# Shaping a minibinder against a DUF1499 protein

The target was a DUF1499 domain-containing protein from Alteromonadales, and the starting design was a helical minibinder of 76 residues. All structures and outcomes described here came from computational predictions of the complex and its interface, not from experiments.

Target sequence: MTVKREIAESFEIPVQEISGYIKTILSEKKRFYSYTQITQITEDCFDTVIKPIGWPLILSTKMTITFYKNEELTEVLVRTTSKKMVFHDLFNMYNGYINNFLGRLRSYS

Starting binder: GFLLDFDREYNRLKRRLRREGVSVREARRAYAAFRRKMKRYAERHIKSKRLRRSLKLFADFLEEFGVENYILGPNQ

The two are predicted to dock like this:
């Protein structure tokens, strides 16, 4: 049993440029969590593990970013998935990670 | 437990700030107040030094995470 969250958003960012911006965002230093195990699974899909810093009992979260061209826009789907045996999104963190990522991506629009 | 109580309080706070459309300054003050409440709980009730310190660091995280989410969220 896992908690899964996903949000899709359209961007006025050319599909050929968006993977570079995603890489930049995933490389940014953050004070309280980091993106680790960053893997580009396909040309259109990134996978990473979000690790909170500072509380050893906070579980890591898997985040997957998929994108594709849709007419003049790029559709971006972001999914977070908890570790097994997690039944509740404490503090709405899984959505929070997605919204923070999408918010950063909007800055390139 | 106490984590679920804080979870409910944090999520109620997030919904209220969004509904009222407060300034970033006001949102930061509200999240700082939540952080202080969690830290006071840790000092008063958590006997394990390691868990107490960890919970206090997590309170700092929740403040910054909440403020960042407020600024970057889809309704901004």
């Amino acid at each position: 049993m896992t908690v899964k969250r996903e949000i899709a958003e359209s961007f006025e960012i050319p599909v050929q440029e968006i993977s570079g911006y995603i890489k930049t965002i995933l490389s940014e230093k953050k004070r309280f969590y980091s993106y680790t195990q960053i893997t580009q699974i396909t040309e259109d899909c990134f996978d990473t593990v979000i690790k909170p810093i500072g509380w050893p009992l906070i579980l890591s979260t898997k985040m997957t970013i998929t994108f594709y061209k849709n007419e003049e826009l790029t559709e971006v789907l972001v999914r977070t998935t908890s570790k097994k045996m997690v039944f509740h999104d404490l503090f709405n963190m899984y959505n929070g990670y997605i919204n923070n990522f999408l918010g950063r991506l909007r800055s390139y629009s | 437990g106490f984590l679920l109580d804080f979870d409910r309080e944090y999520n109620r706070l997030k919904r209220r700030l969004r509904r009222e459309g407060v300034s970033v300054r006001e949102a930061r003050r509200a999240y700082a107040a939540f952080r202080r409440k969690m830290k006071r709980y840790a000092e008063r009730h958590i006997k394990s030094k390691r868990l107490r310190r960890s919970l206090k660091l997590f309170a700092d995280f929740l403040e910054e995470f909440g403020v960042e989410n407020y600024i970057l969220g889809p309704n901004q």

The binder's third helix supplied most of the interface. Its Phe58, Phe61 and Phe65 lay across a hydrophobic stretch of the target that included Phe32, Tyr33, Trp55, Ile58 and Met93, while its far end met a target helix around Asn100. The binder's first helix sat against a target loop bearing Leu90 and Phe91.

Each round introduced mutations into the parent sequence, meaning the best binder found up to that point.

## Round 1: D7K and L72F

The binder's Asp7 hydrogen-bonded to the target's His88 and Phe91 backbone and touched Leu90 and Phe91. Binder Leu72 rested against target Asn100, Gly103 and Arg104. The variant's affinity was estimated to be lower than that of the parent sequence, which was kept.

Lys7 retained only the contact with Leu90, and Phe72 no longer reached Asn100. Lysine's side chain cannot accept hydrogen bonds as aspartate's does, which may have mattered, but either mutation could have been responsible.

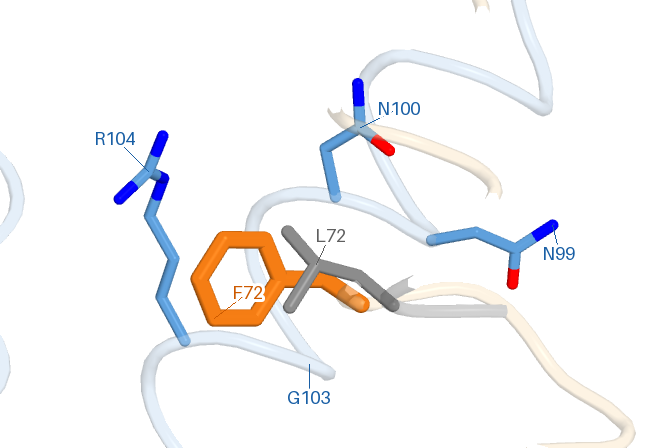
L72F near target Asn100, Gly103 and Arg104, with the old side chain in gray, the new one in orange and target residues in blue. Here and below, any dashes link polar atoms that lie close in one sampled model; some don't hold up in repeat predictions, and the text doesn't count them.

## Round 2: Y10I and F34W

The binder's Tyr10 leaned against the target's Phe91, which Phe34, in the binder's second helix, only grazed. For the binder carrying both mutations, predicted association was strongly disfavored relative to the parent sequence.

The variant could not be placed reliably on the target, so its contacts were unknown. Removing one ring and enlarging another may have distorted the space around Phe91.

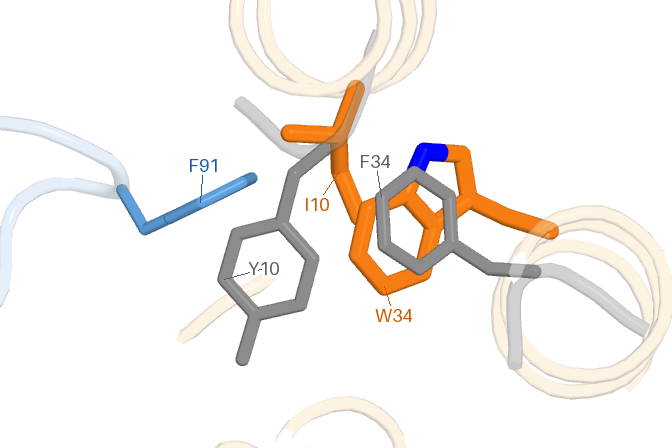
Y10I and F34W shown with the target's Phe91.

## Round 3: D7S and L62M

Binder Asp7 again had its hydrogen bonds to the target's His88 and Phe91 backbone, while Leu62, in the third helix, touched Phe91. Set against the parent sequence, the variant was predicted to be a stronger binder, and it became the new parent.

Ser7 gave up His88 but kept the backbone bond and the contacts with Leu90 and Phe91. Met62 reached target Met93 as well as Phe91. A small, neutral hydroxyl may suit this largely nonpolar loop, and flexible methionine may fill the neighboring space well, though the credit could not be divided.

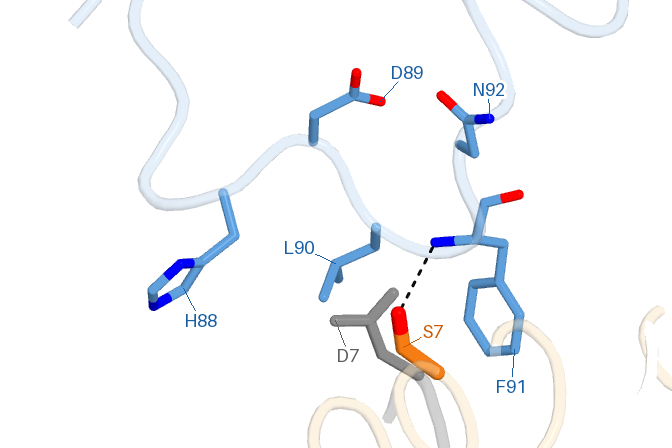
D7S beside the target loop from His88 to Asn92.

## Round 4: L4F and P74S

Near the binder's two ends, Leu4 touched the target's His88 and Pro74 touched its Asn99. The variant's estimated affinity was close to that of the parent sequence, which stayed in place.

Phe4 met Leu90 instead, Ser74 made no lasting contact, and binder Gln76 reached target Arg106. These peripheral contacts appeared to be interchangeable.

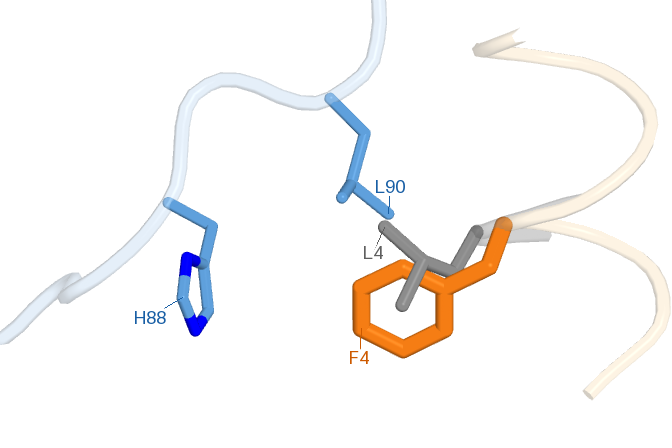
L4F near the target's His88 and Leu90.

## Round 5: K14S and E63D

Binder Lys14 only brushed the target's Phe91 and Asn92, and binder Glu63 had no regular partner on the target. For this variant, computed association was favored over the parent sequence, so it became the parent, carrying D7S, K14S, L62M and E63D.

Neither new residue held a contact with the target. Elsewhere, binder Phe65 gained target Asn100, while contacts with target Pro52 and Leu57 disappeared. The contacts did not readily explain the improvement.

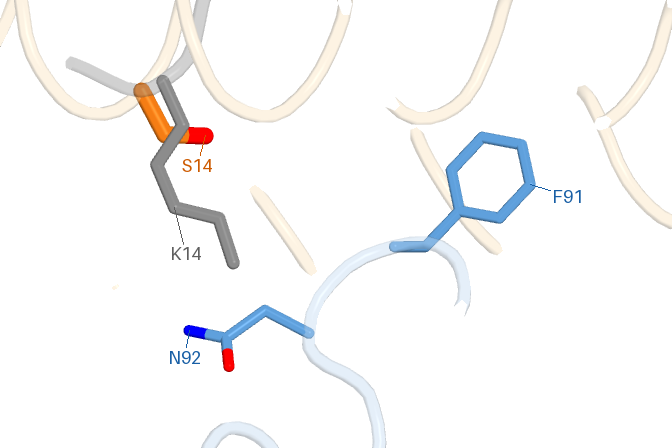
K14S near the target's Phe91 and Asn92.

## Round 6: S54A and F58L

The binder's Ser54 skimmed the target's Trp55 and Pro56, and its Phe58 lay against Trp55, Ile58 and Phe91. Set against the parent sequence, the variant was predicted to be a roughly equivalent binder and was not adopted.

Ala54 touched target Leu57, while Leu58 kept Ile58 and Phe91 but lost Trp55. A ring at binder position 58 seemed dispensable, at least alongside this second mutation.

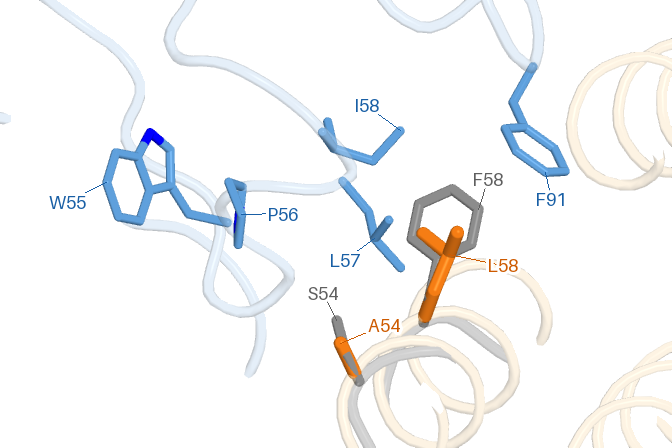
F58L and S54A among target Trp55, Pro56, Leu57, Ile58 and Phe91.

## Round 7: F58H and F61K

Binder Phe58 contacted the target's Trp55, Ile58 and Phe91, and binder Phe61 sat among Phe32, Tyr33, Met93 and Tyr97. The variant's affinity was estimated to be far lower than that of the parent sequence.

His58 kept the same target partners as leucine had. Lys61 held on to Phe32 but left Tyr33, Met93 and Tyr97, turning toward target Gly54 and Trp55 and hydrogen-bonding to the Ile53 backbone. Vacating that hydrophobic cluster was a likely cost, although the more polar histidine may have contributed.

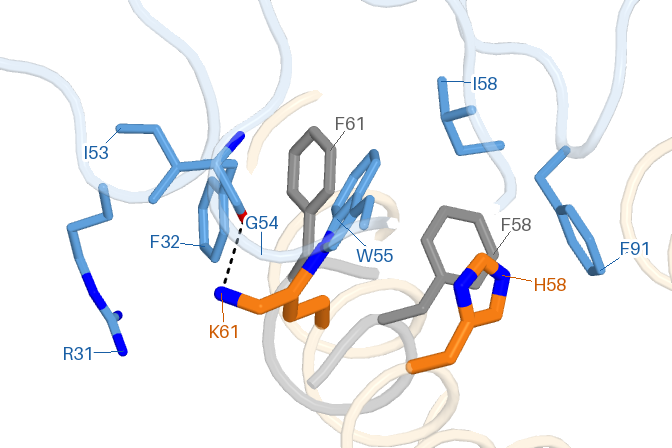
F61K and F58H with target residues including Phe32, Ile53, Trp55, Ile58 and Phe91.

## Round 8: F58A and M62L

These mutations replaced binder Phe58, against the target's Trp55, Ile58 and Phe91, and binder Met62, against Phe91 and Met93. Predicted association was on par with the parent sequence, which was retained.

Ala58 touched only target Ile58, and Leu62 lost Met93 but met Ile58 and Phe91. Binder Ser54 gained a hydrogen bond to the target's Trp55 backbone, and both it and Leu3 reached target Leu57. This rearrangement may have compensated for the missing ring.

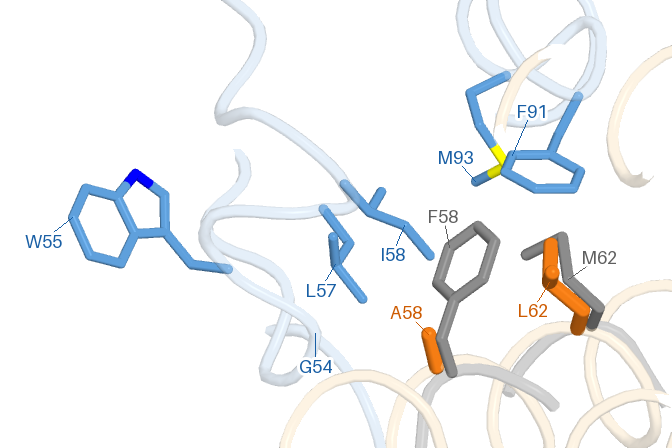
F58A and M62L near target Trp55, Leu57, Ile58, Phe91 and Met93.

## Round 9: S14K and M62L

Both mutations restored starting residues. Binder Ser14 had no consistent target contact, whereas Met62 bridged the target's Phe91 and Met93. Set against the parent sequence, the variant was predicted to be a weaker binder.

Lys14 hydrogen-bonded to the Phe91 backbone, and Leu62 touched only Phe91. Binder Glu68 switched its salt bridge from target Arg104 to Lys30. Since Leu62 had been tolerated alongside F58A, either Lys14 was the burden or leucine's effect depended on its neighbors.

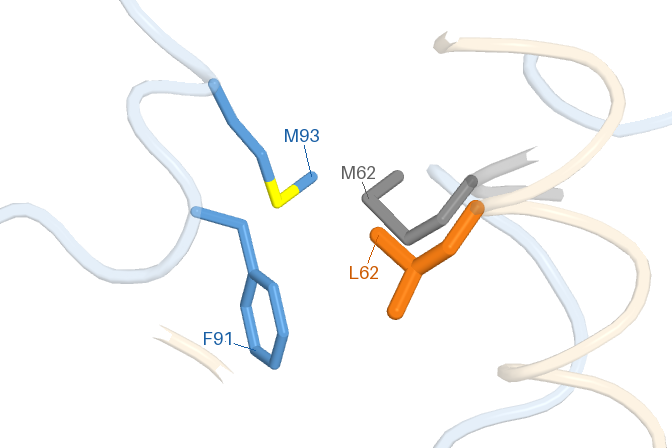
M62L beside the target's Phe91 and Met93.

## Round 10: R50K and L72Y

Binder Arg50 did not engage the target. Binder Leu72 lay against the target's Gly103 and Arg104, with a backbone hydrogen bond to Arg106. The variant's estimated affinity was lower than that of the parent sequence.

Lys50 remained free and Tyr72 kept leucine's partners, but binder Glu68 lost its salt bridge to Arg104 and binder Phe65 lost Asn100. The ring may have nudged this end of the helix out of position.

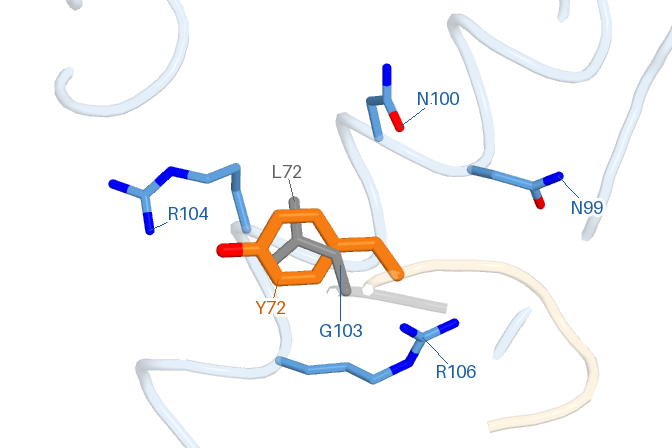
L72Y near target Asn100, Gly103, Arg104 and Arg106.

## Round 11: F34T and E68Q

In the parent sequence, Phe34 now sat against the target's Phe91, while Glu68 hydrogen-bonded to target Asn100 and formed a salt bridge with Arg104. For the binder carrying these mutations, computed association was strongly disfavored.

Thr34 did not reach the target. Gln68 preserved the hydrogen bond but, lacking a charge, could not form the salt bridge. Either loss could have mattered, and removing a large hydrophobic residue may also have loosened the binder's own fold.

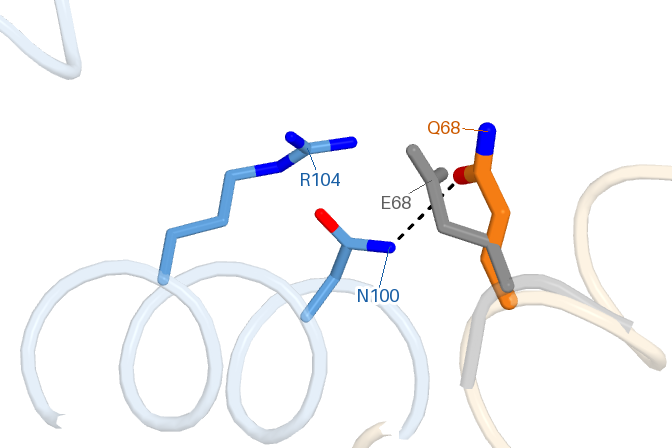
E68Q with the target's Asn100 and Arg104.

## Round 12: S7D and S54G

Binder Ser7 touched the target's Leu90 and Phe91 and hydrogen-bonded to the Phe91 backbone, while binder Ser54 lay at the fringe of Trp55 and Pro56. Set against the parent sequence, the variant was predicted to bind more weakly.

Asp7 recovered its bond to target His88, and the binder's new Gly54 made only glancing contact. An added hydrogen bond thus did not guarantee a gain. Aspartate is costly to strip of water and glycine tends to destabilize helices, so both were plausible causes.

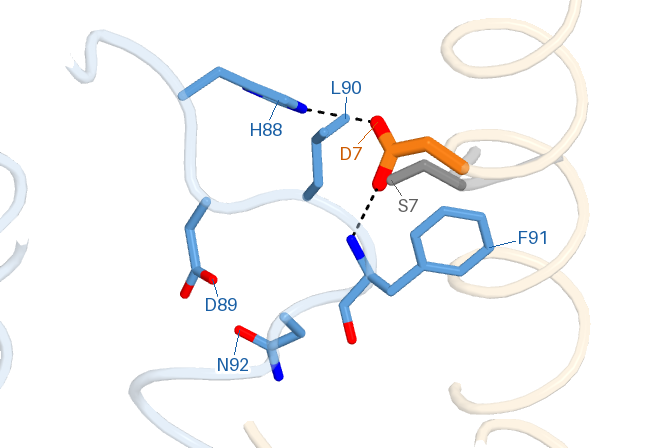
S7D beside target His88, Asp89, Leu90, Phe91 and Asn92.

## Round 13: R50M and N69D

Binder Arg50 had no target partner, whereas Asn69 hydrogen-bonded to the target's Asn100 and Gly96 backbone. The variant's affinity was estimated to be lower than that of the parent sequence.

Met50 stayed clear of the target, and Asp69 traded the old bonds for one to target Asn99. Asparagine can donate a hydrogen bond to a backbone carbonyl and charged aspartate cannot, which probably contributed.

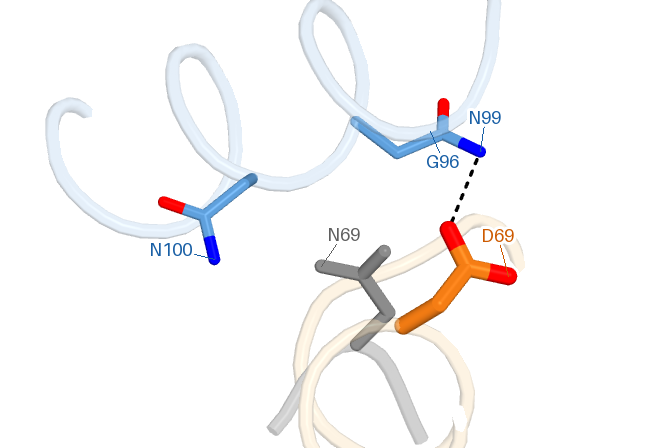
N69D near the target's Gly96, Asn99 and Asn100.

## Round 14: N11S and F65H

Binder Asn11 touched the target's Phe91, and binder Phe65 nestled among Tyr33, Met93, Gly96, Tyr97 and Asn100. Predicted association for this variant was strongly disfavored relative to the parent sequence.

Ser11 fell away from the target, and His65 kept only Gly96 and Tyr97. Binder Glu68 lost its salt bridge, and Asn69 shifted its hydrogen bond from target Asn100 to Asn99. The smaller, more polar ring likely filled this site poorly, though N11S may have shared the blame.

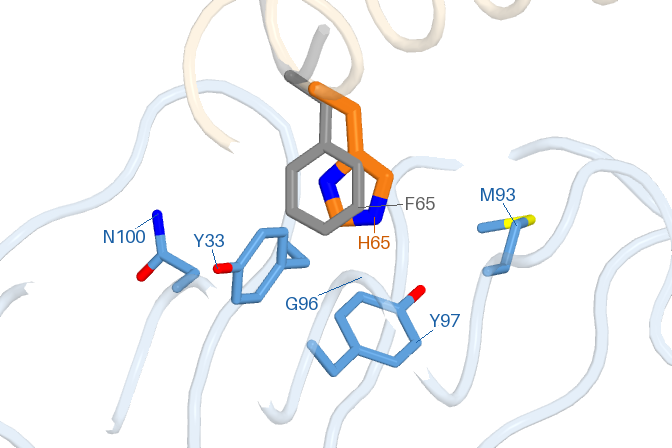
F65H among target Tyr33, Met93, Gly96, Tyr97 and Asn100.

## Round 15: S7A and L72Y

Binder Ser7 hydrogen-bonded to the target's Phe91 backbone, and binder Leu72 rested on Gly103 and Arg104. Set against the parent sequence, the variant was predicted to be a much weaker binder.

Ala7 still touched Leu90 and Phe91 but lost the hydrogen bond, and Tyr72 again kept leucine's partners. Binder Phe34 lost Phe91, and Met62 lost Met93. The drop exceeded that of round 10, which also included L72Y, suggesting that the serine hydroxyl helped seat the target loop.

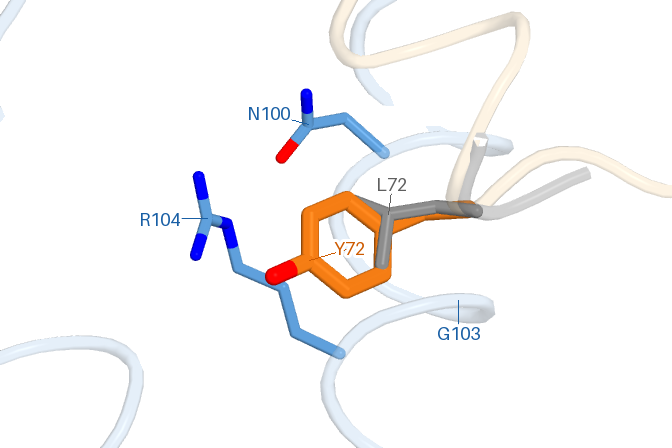
L72Y beside target Asn100, Gly103 and Arg104.

## Round 16: L51M and L72V

The binder's Leu51 grazed the target's Leu57, and its Leu72 contacted Gly103 and Arg104. The variant's estimated affinity was lower than that of the parent sequence.

Met51 made no stable contact, and Val72 kept Gly103 and the backbone bond to Arg106 but fell short of Arg104. The binder's Glu68 salt bridge and its Asn69 bond to target Asn100 also vanished. Together with the aromatic variants, this hinted that leucine had a suitable size, although position 72 was never mutated alone.

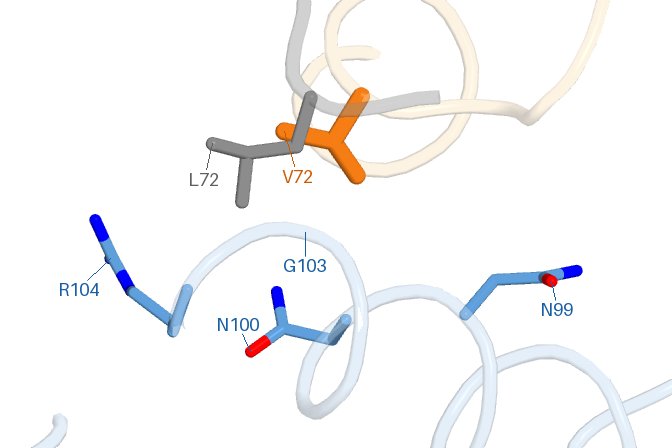
L72V near target Asn99, Asn100, Gly103 and Arg104.

## Round 17: Y10D and F34A

Binder Tyr10 and Phe34 both lay against the target's Phe91. For the binder carrying these mutations, computed association was strongly disfavored relative to the parent sequence.

Asp10 still touched Phe91, but Ala34 did not, and binder Asn11 lost it too. Replacing the rings with a charged group and a methyl probably dismantled much of the hydrophobic pocket around Phe91.

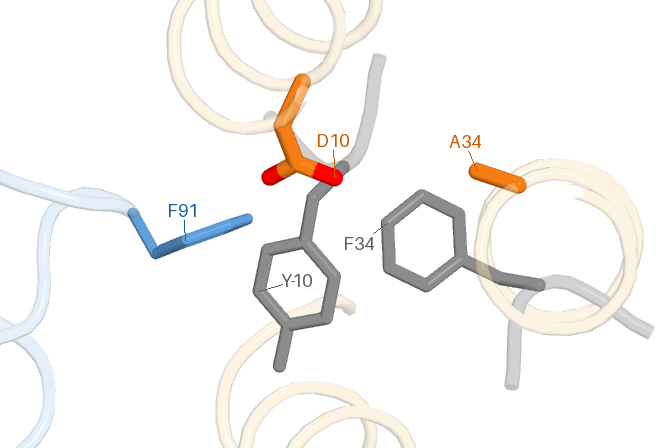
Y10D and F34A around the target's Phe91.

## The resulting design

The best design overall came from round 5 and carried D7S, K14S, L62M and E63D. It was predicted to bind far better than the starting design, with a confidently modelled interface.

Final binder: GFLLDFSREYNRLSRRLRREGVSVREARRAYAAFRRKMKRYAERHIKSKRLRRSLKLFADFMDEFGVENYILGPNQ

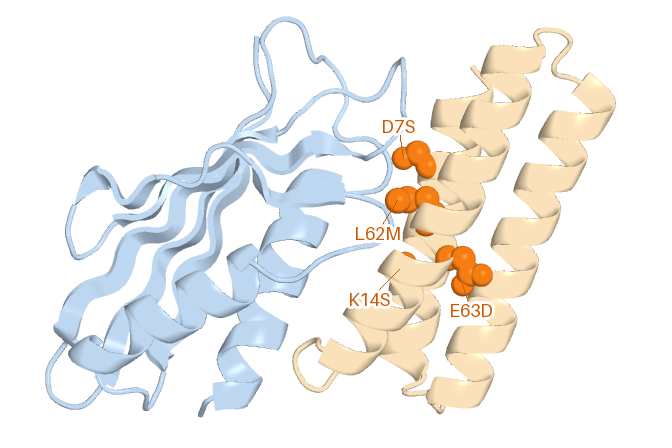
The final complex, with the target in pale blue, the binder in pale orange and the side chains that differ from the start as orange spheres.

## What this target wants from a binder

The predictions favored enclosing the target's Phe91 with residues from all three binder helices, including aromatic Tyr10 and Phe34, and Met62, which also reached target Met93. They favored a small, neutral hydrogen-bonding residue at binder position 7, where serine met the loop's backbone, and serine over lysine at position 14.

Along the third helix, they favored phenylalanines at positions 61 and 65 to cover the target's Tyr33, Met93 and Tyr97. Farther on, they favored an acidic Glu68 facing target Arg104, an amide at position 69 for target Gly96 and Asn100, and a medium-sized leucine at position 72 against target Gly103. Binder positions 4, 58 and 74 were more forgiving, with position 58 accepting smaller nonpolar residues.

The changes to avoid, by these predictions, were polar or charged replacements for the rings at 10, 34, 61 and 65, any of the tested size changes at 34 or 72, a charge at 7 or 69, and loss of the charge at 68. Because every round combined two mutations, each of these preferences remained an inference.